The target is a DUF2922 domain-containing protein from Bacillota.

Target sequence: MNRTLEMVFRAANGREVTISLADPLENLTLADVTTVMEDIIARNIFITTGGELRDIVDARIRTRETVSLA

Starting nanobody, numbered sequentially along the chain: QVQLVETGGGLVQTGGSLRLSCKASGRISFIAVNGWFRQAPGKERDFVAKILSTNGPTTYADSVKGRFTISRDNASNMVYLLMNNLKPEDTAVYYCAAMGLGFDEYDGPSFKKYWGQGTQVTVSS

Modelled complex:
């Protein structure tokens, strides 16, 4: 089972920017991820074409399962 | 490329103490979460502790609460695990982990997860 952490932000130009991480650390909670996203915004360390990251839009774990038919 | 290297493992008697260190090498712009995990022979890797970068919230597995302390030196990107009152059941290979922004020639922002190579901790009776 493949898990992807998706952190969705809103940039200065109003567009959404998603930062993704494959196979995130185990035991992450919504509170943990929210804290990380707030830190990312406060540090203003990401350069995007839409400007700085300003707001949190969504935080989710997307799971993908591939089942072999063999 | 970013690599994590653990040090500080070894042989210690029951009731003893060790401090593990984890150093990140390579280009890291930002580490958001650090963690320690362990794997005993014949068992799956288990969570031990994690620490968030912003204000330092920590979380511990129940089996180590009150005995182990995770800490981080933000200036050096060093992470520590102080292990007190060690028990034979703490015997395992201990792995450092991190989630953060890694350097590569990628067009967009990219968080990655990193693992160390592990350090053996052996607690004798």
């Amino acid at each position: 089972m493949n898990r992807t952490l998706e952190m969705v932000f809103r940039a200065a130009n109003g567009r959404e920017v998603t930062i993704s991480l494959a196979d995130p650390l185990e035991n992450l909670t919504l509170a943990d991820v929210t804290t990380v996203m707030e830190d990312i915004i406060a540090r203003n360390i990401f350069i995007t074409t839409g400007g700085e990251l300003r707001d949190i839009v969504d935080a989710r774990i997307r799971t993908r399962e591939t089942v072999s038919l063999a | 490329q970013v690599q994590l290297v653990e040090t500080g493992g070894g042989l210690v008697q029951t009731g003893g103490s060790l401090r593990l260190s984890c150093k990140a090498s390579g280009r890291i712009s930002f580490i958001a979460v650090n963690g320690w995990f362990r794997q005993a022979p014949g068992k799956e890797r288990d969570f031990v502790a994690k620490i968030l970068s912003t204000n330092g919230p920590t979380t511990y597995a129940d089996s180590v609460k009150g005995r182990f302390t995770i800490s981080r030196d933000n200036a050096s990107n060093m992470v520590y695990l102080l292990m007190n009152n060690l028990k034979p059941e703490d015997t395992a290979v201990y792995y450092c982990a991190a989630m953060g922004l890694g350097f590569d020639e990628y067009d967009g922002p990219s968080f990655k997860k990193y693992w160390g190579q592990g350090t053996q901790v052996t607690v004798s009776s």

All structures and binding outcomes here are computed predictions, not laboratory measurements.

## Step 1

Problem: The binder's Lys50 forms a salt bridge with target Asp32 and a hydrogen bond to the Asn27 backbone. Its Asn55 has no steady contact, and its Phe111 rests against target Met7, Ile19, Leu21 and Ile40. Could you say whether Lys50→Tyr, Asn55→Tyr and Phe111→Tyr together favour binding?

Solution: No, they are predicted to be unfavourable, so the starting design remains the baseline. The variant cannot be placed reliably on the target, but removing Lys50's charge is one plausible cost.

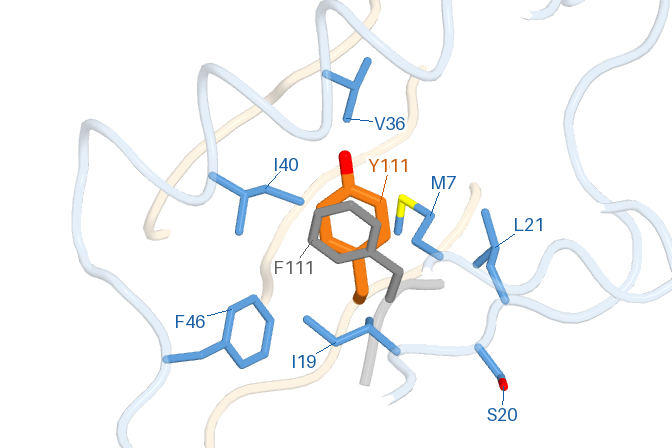
Phe111→Tyr, with the old side chain gray, the new one orange, and target residues including Met7, Leu21 and Ile40 blue. The close-ups each come from a single predicted structure, whose polar contacts are dashed; some don't hold up in repeat predictions, and the text doesn't count them.

## Step 2

Problem: Binder Phe30 lies against target Asp39, Ile40, Arg43 and Ile45. The binder's Thr54 hydrogen-bonds to target Asp39, while its Pro57 has no steady partner. Following Phe30→Ser, Thr54→Leu and Pro57→Arg, how does binding compare with the baseline?

Solution: It is predicted to be better, and all three changes carry forward. Ser30 touches only target Arg43, Leu54 spans target Thr35, Glu38 and Asp39, and Arg57 stays free. Leucine's broader packing along the helix may outweigh the lost ring and hydrogen bond.

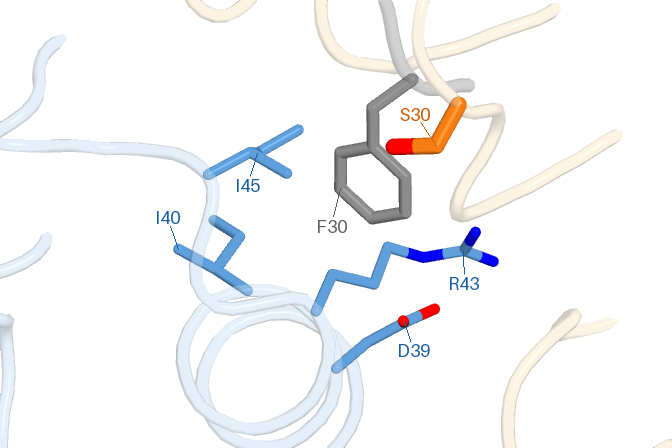
Phe30→Ser beside target Asp39, Ile40, Arg43 and Ile45.

## Step 3

Problem: Binder Ser29 grazes target Ile45, Leu54 covers target Thr35, Glu38 and Asp39, and Pro109 meets target Phe46. Are Ser29→Pro, Leu54→Val and Pro109→Ala likely to harm binding?

Solution: Yes, harm is predicted, and the baseline stands. Pro29 has no steady contact, Val54 reaches only target Asp39, and Ala109 merely brushes target Ile45 and Phe46. The smaller side chains at 54 and 109 probably bury less surface.

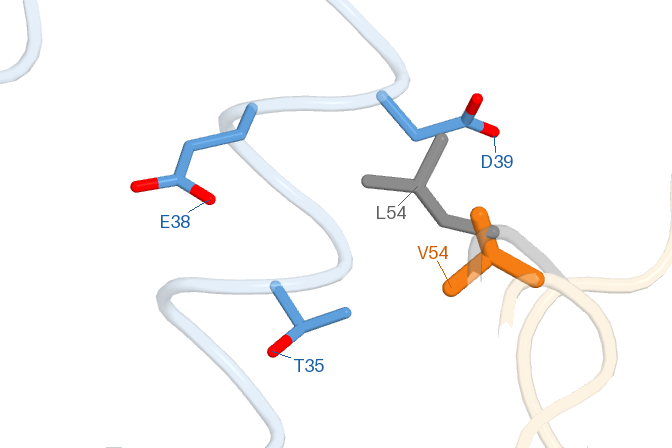
Leu54→Val beside target Thr35, Glu38 and Asp39.

## Step 4

Problem: Binder Val33 skims target Leu25 and Val36, while Phe111 sits against target Met7, Leu21, Val36 and Ile40. True or false: Val33→Ile with Phe111→Ala would cost some binding.

Solution: True, predicted binding drops, and neither change is kept. Ile33 packs more fully on the same partners, but Ala111 retains only target Leu21. Binder Met99 also trades target Pro24, Leu25 and Leu28 for Met7, so a looser hold on that loop may contribute.

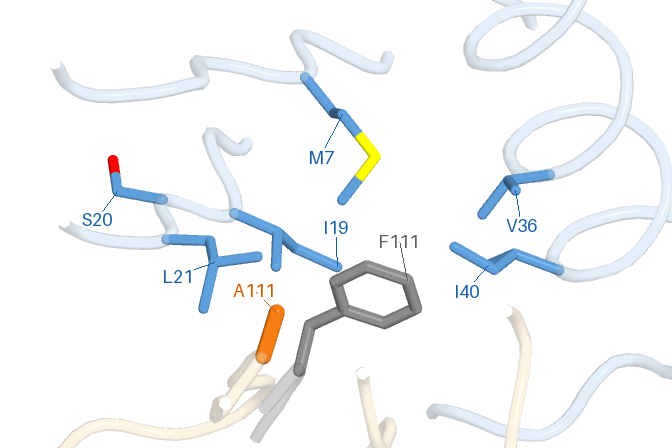
Phe111→Ala among target Met7, Leu21, Val36 and Ile40.

## Step 5

Problem: Binder Ile31 lightly touches target Asp39 and Arg43, Leu54 lies along the target helix, and Phe111 covers the hydrophobic patch around target Leu21. A colleague thinks Ile31→Leu, Leu54→His and Phe111→Asp would weaken binding. Do you agree?

Solution: Yes, predicted binding is far weaker, and the baseline holds. No dependable bound arrangement emerges. Pressing a charged aspartate against nonpolar residues could be costly, since it must shed water with little compensation.

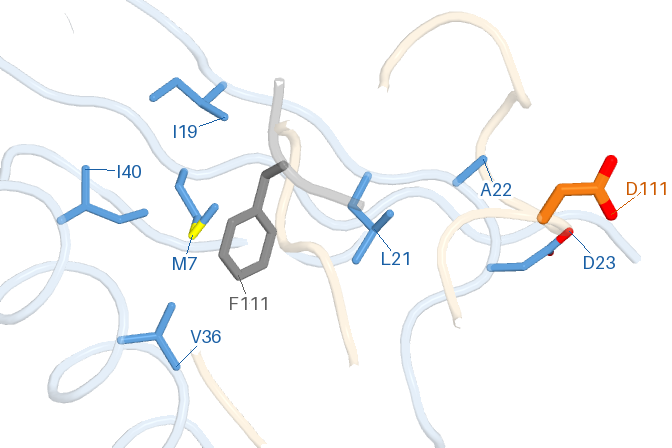
Phe111→Asp, laid onto the earlier design's pose, near target Met7, Leu21, Val36 and Ile40.

## Step 6

Problem: Binder Ser29 grazes target Ile45, and Phe111 contacts target Met7, Leu21, Val36 and Ile40. Up, down or flat: binding after Ser29→Gly and Phe111→Leu?

Solution: Down, in the prediction, so both are dropped. Gly29's backbone hydrogen-bonds to target Arg43, but Leu111 keeps only target Met7 and Leu21. Leucine may preserve the ring's greasy character without matching its reach.

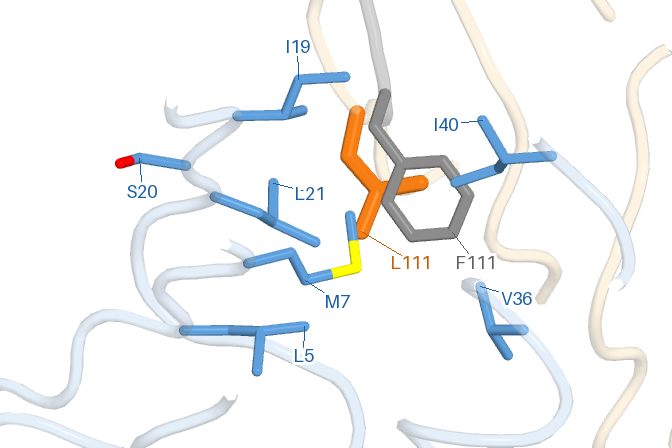
Phe111→Leu among target Met7, Leu21, Val36 and Ile40.

## Step 7

Problem: Binder Lys50 bonds to target Asn27 and Asp32, and Pro109 meets target Phe46. Binder Lys113 lies along target Leu21, Asp23, Pro24 and Leu25, hydrogen-bonding to the Asp23 backbone. Would you call Lys50→Gln, Pro109→Gly and Lys113→Ile favourable?

Solution: No, they are computed to be strongly unfavourable, leaving the baseline unchanged. The new contacts are uncertain, but giving up a salt bridge, polar bonds and proline's rigidity at once could explain the fall.

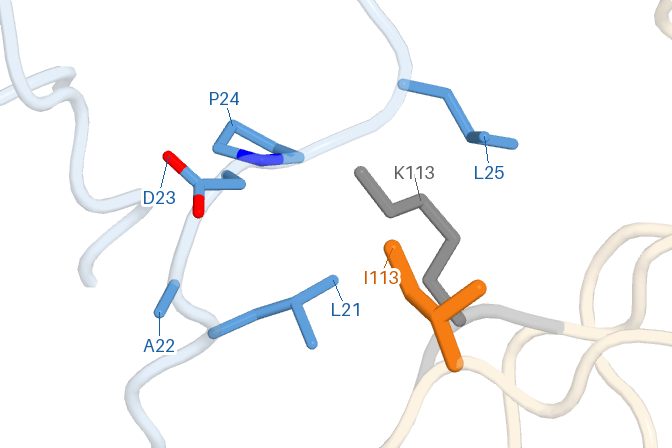
Lys113→Ile beside target Leu21 through Leu25.

## Step 8

Problem: Binder Phe111 still covers the target's hydrophobic patch, and Lys113 follows the target loop at Asp23. After Phe111→Ala and Lys113→Tyr, how does the binder compare with the baseline?

Solution: It is predicted to bind far better and becomes the baseline. Ala111 touches target Leu21 and forms a backbone-to-backbone hydrogen bond with target Ser20. Tyr113 rests on target Leu21, Pro24 and Leu25 and hydrogen-bonds to the Leu25 backbone.

Alanine may let the binder's CDR3 loop approach the target strand, while tyrosine offers both a flat packing surface and a polar tip. The same alanine is part of a losing pair in step 4, so its value seems to depend on its company.

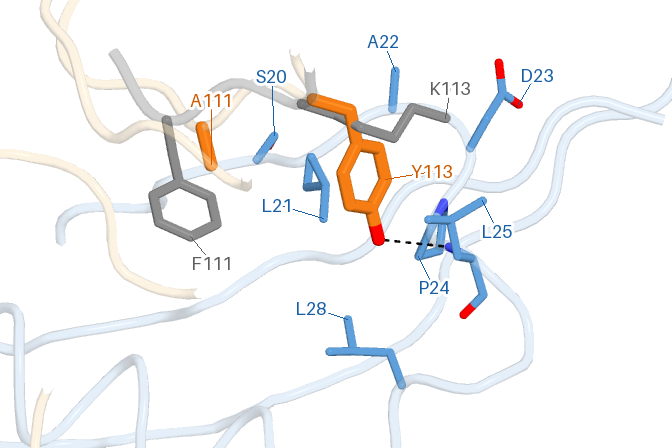
Lys113→Tyr and Phe111→Ala beside target Ser20, Leu21, Pro24 and Leu25.

## Step 9

Problem: Binder Lys50 pairs with target Asp32, Leu54 lies along the target helix, and Tyr113 holds the target loop at Leu25. Are Lys50→Arg, Leu54→Ile and Tyr113→Glu likely to be harmful?

Solution: Yes, a large loss is predicted, and they are discarded. With no trustworthy placement, the reason is tentative: glutamate removes the ring and may be repelled by nearby target Asp23.

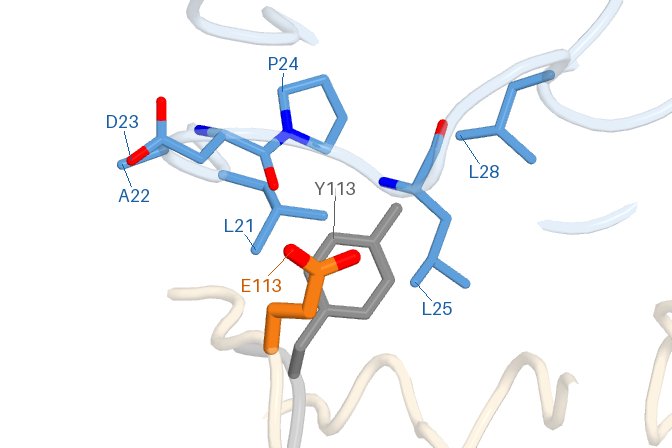
Tyr113→Glu near target Leu21, Asp23, Pro24 and Leu25.

## Step 10

Problem: Binder Ser30 brushes target Arg43, which also bonds to the backbone of binder Ile31. Binder Tyr113 packs against and bonds to the target loop. True or false: Ser30→Gly, Ile31→Thr and Tyr113→Phe would cost binding.

Solution: True, much of the predicted binding is lost, and the baseline stays. Gly30 and Thr31 preserve their contacts, but Phe113 loses target Pro24 and the Leu25 hydrogen bond. The missing hydroxyl is a suspect, although binder Ser29 also loses its bond to target Arg43.

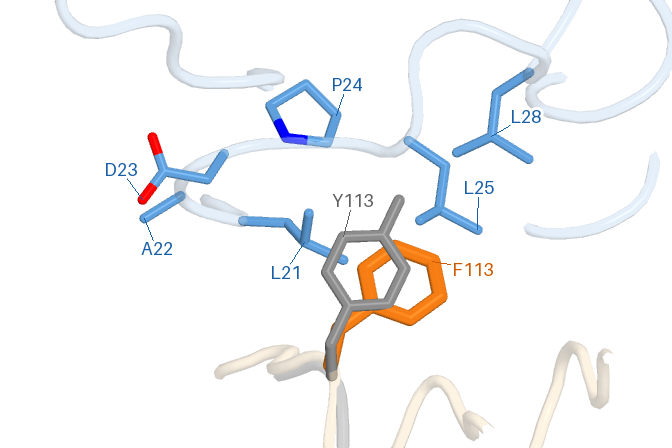
Tyr113→Phe near target Leu21, Pro24 and Leu25.

## Step 11

Problem: Binder Ser29 bonds through its backbone to target Arg43, binder Ser30 grazes that arginine, and Leu52 touches target Thr35. Is a colleague justified in expecting poorer binding from Ser29→His, Ser30→Ile and Leu52→Trp?

Solution: Yes, modelled binding is far poorer, so none is retained. The bound geometry is unresolved. All three side chains grow, and crowding against the helix is one possibility.

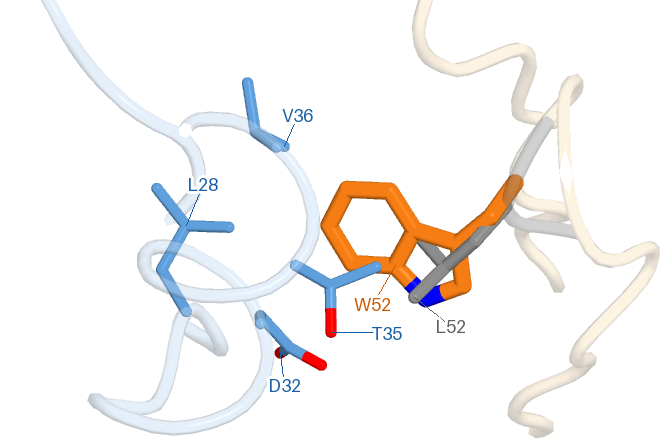
Leu52→Trp near target Leu28, Asp32, Thr35 and Val36.

## Step 12

Problem: Binder Ser53 skims target Asp39, Gly102 skims target Phe46, and Tyr113 rests on target Leu21, Pro24 and Leu25. Up, down or flat: binding after Ser53→Trp, Gly102→Asp and Tyr113→Arg?

Solution: Sharply down, as computed, and the baseline remains. Trp53 and Asp102 make only glancing contacts. Arg113 bonds to the backbones of target Asp23 and Pro24 but leaves Leu21, while binder Trp115 loses target Leu25. The new polar bonds may not repay the lost packing.

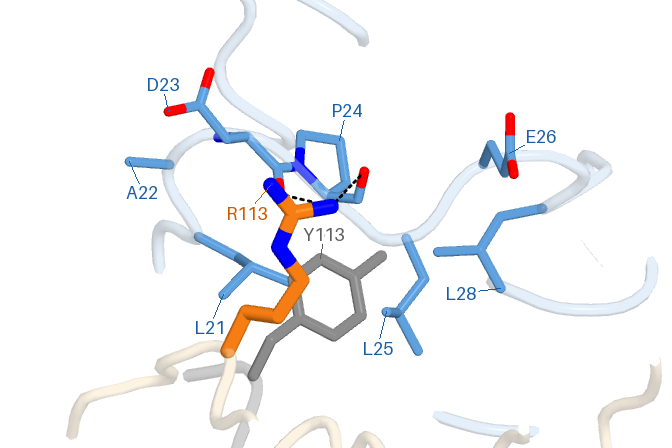
Tyr113→Arg near target Leu21, Asp23, Pro24 and Leu25.

## Step 13

Problem: Binder Ser53 only just reaches target Asp39, and Lys112 only just reaches target Leu21. Could you say whether Ser53→Asn with Lys112→Val is favourable?

Solution: No, the pair is predicted to be highly unfavourable and is set aside. The variant has no reliable docking position, and the faint original contacts do not explain so large a loss.

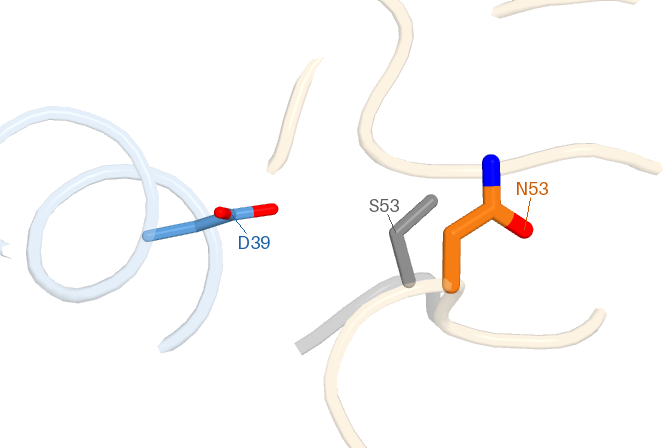
Ser53→Asn, laid onto the earlier design's pose, beside target Asp39.

## Step 14

Problem: Binder Ala32 touches target Val36, which binder Val33 grazes, and Leu101 contacts target Ile40, Ile45 and Phe46. Following Ala32→Leu, Val33→Ile and Leu101→Pro, how does binding compare with the baseline?

Solution: It is predicted to be better, and all three join the baseline. Leu32 reaches target Val36, Asp39, Ile40 and Ile45, Ile33 settles on target Val36, and Pro101 keeps target Ile45 and Phe46. Binder Leu54 adds a backbone hydrogen bond to target Asp39. Larger CDR1 side chains probably fill space along the helix, and proline may stiffen CDR3, though their shares cannot be separated.

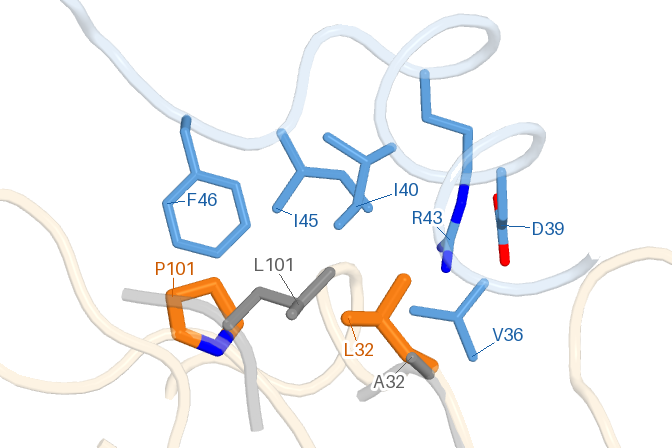
Ala32→Leu and Leu101→Pro near target Val36, Ile40, Ile45 and Phe46.

## Step 15

Problem: Binder Ser53 brushes target Asp39 and Arg43, Asn55 brushes target Thr35, and Ala111 engages target Ser20 and Leu21. Are Ser53→Pro, Asn55→Asp and Ala111→Gln likely to hurt?

Solution: Yes, weaker binding is expected, so the baseline holds. Gln111 keeps alanine's contacts, while Pro53 and Asp55 remain peripheral. Binder Arg57 gains hydrogen bonds, but Leu54 loses its bond to target Asp39, Met99 leaves target Leu28, and Pro101 leaves target Ile45. This mixed picture offers no clear cause.

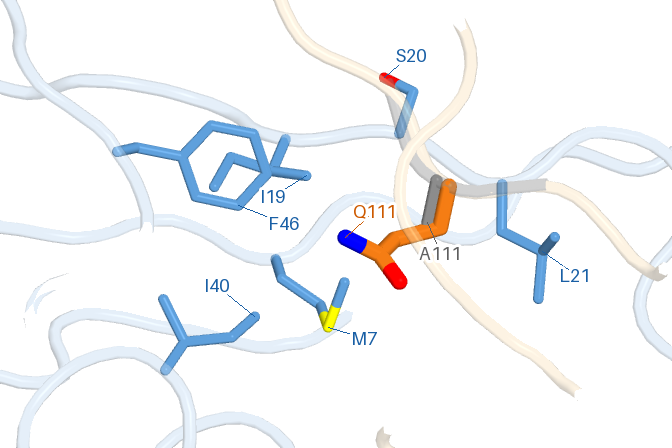
Ala111→Gln near target Ile19, Ser20 and Leu21.

## Step 16

Problem: Binder Ser29 bonds to target Arg43, Ile33 touches target Val36, and Tyr113 rests on target Leu21, Pro24 and Leu25. True or false: Ser29→Ala, Ile33→Ala and Tyr113→Asn would cost binding.

Solution: True, the predicted loss is large, and the changes are dropped. Ala29 keeps the backbone bond, but Ala33 has no steady contact and Asn113 only bonds to the backbone of target Asp23. Lost hydrophobic packing is the likely reason.

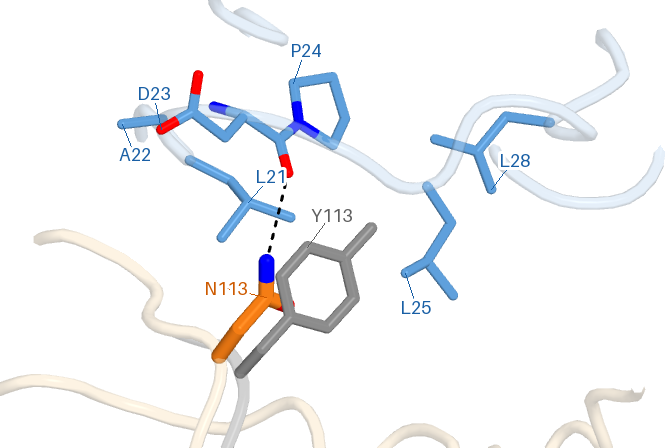
Tyr113→Asn near target Leu21, Asp23, Pro24 and Leu25.

## What this target wants

The best design comes from step 14 and is predicted to bind far better than the start, with a confidently modelled interface. It carries Phe30→Ser, Ala32→Leu, Val33→Ile, Thr54→Leu, Pro57→Arg, Leu101→Pro, Phe111→Ala and Lys113→Tyr.

Final sequence: QVQLVETGGGLVQTGGSLRLSCKASGRISSILINGWFRQAPGKERDFVAKILSLNGRTTYADSVKGRFTISRDNASNMVYLLMNNLKPEDTAVYYCAAMGPGFDEYDGPSAKYYWGQGTQVTVSS

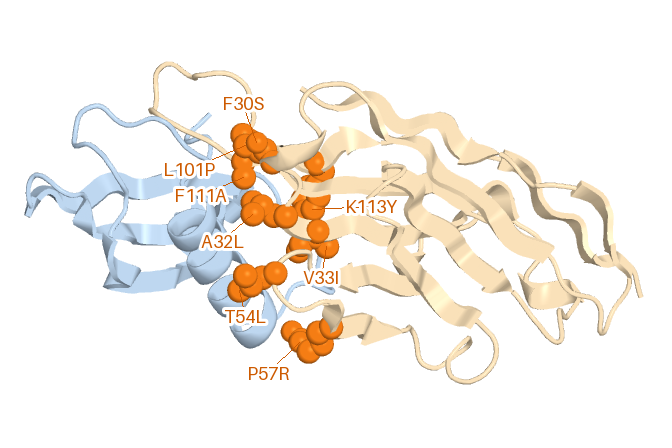
The whole final complex, target pale blue and binder pale orange, with side chains that differ from the start as orange spheres.

In CDR3, the predictions favour tyrosine at 113, which both packs against and hydrogen-bonds to the target's Leu25 loop, paired with a small alanine at 111 whose backbone meets target Ser20. Binder Met99 covers target Leu21 and Leu28, and prolines at 101 and 109 meet target Phe46.

Along the target helix, they favour aliphatic side chains: the binder's Leu32, Ile33, Leu52 and Leu54. Polar contacts complete the interface, with binder Lys50 supplying a positive charge for target Asp32 and the CDR1 backbone bonding to target Arg43.

The predictions disfavour variants that replace binder Tyr113 or Lys50, shrink Pro109, put an acidic residue at 111, or add bulk at 52 or 53. Each of these changes comes bundled with others, so they are cautions drawn from combinations, not isolated effects.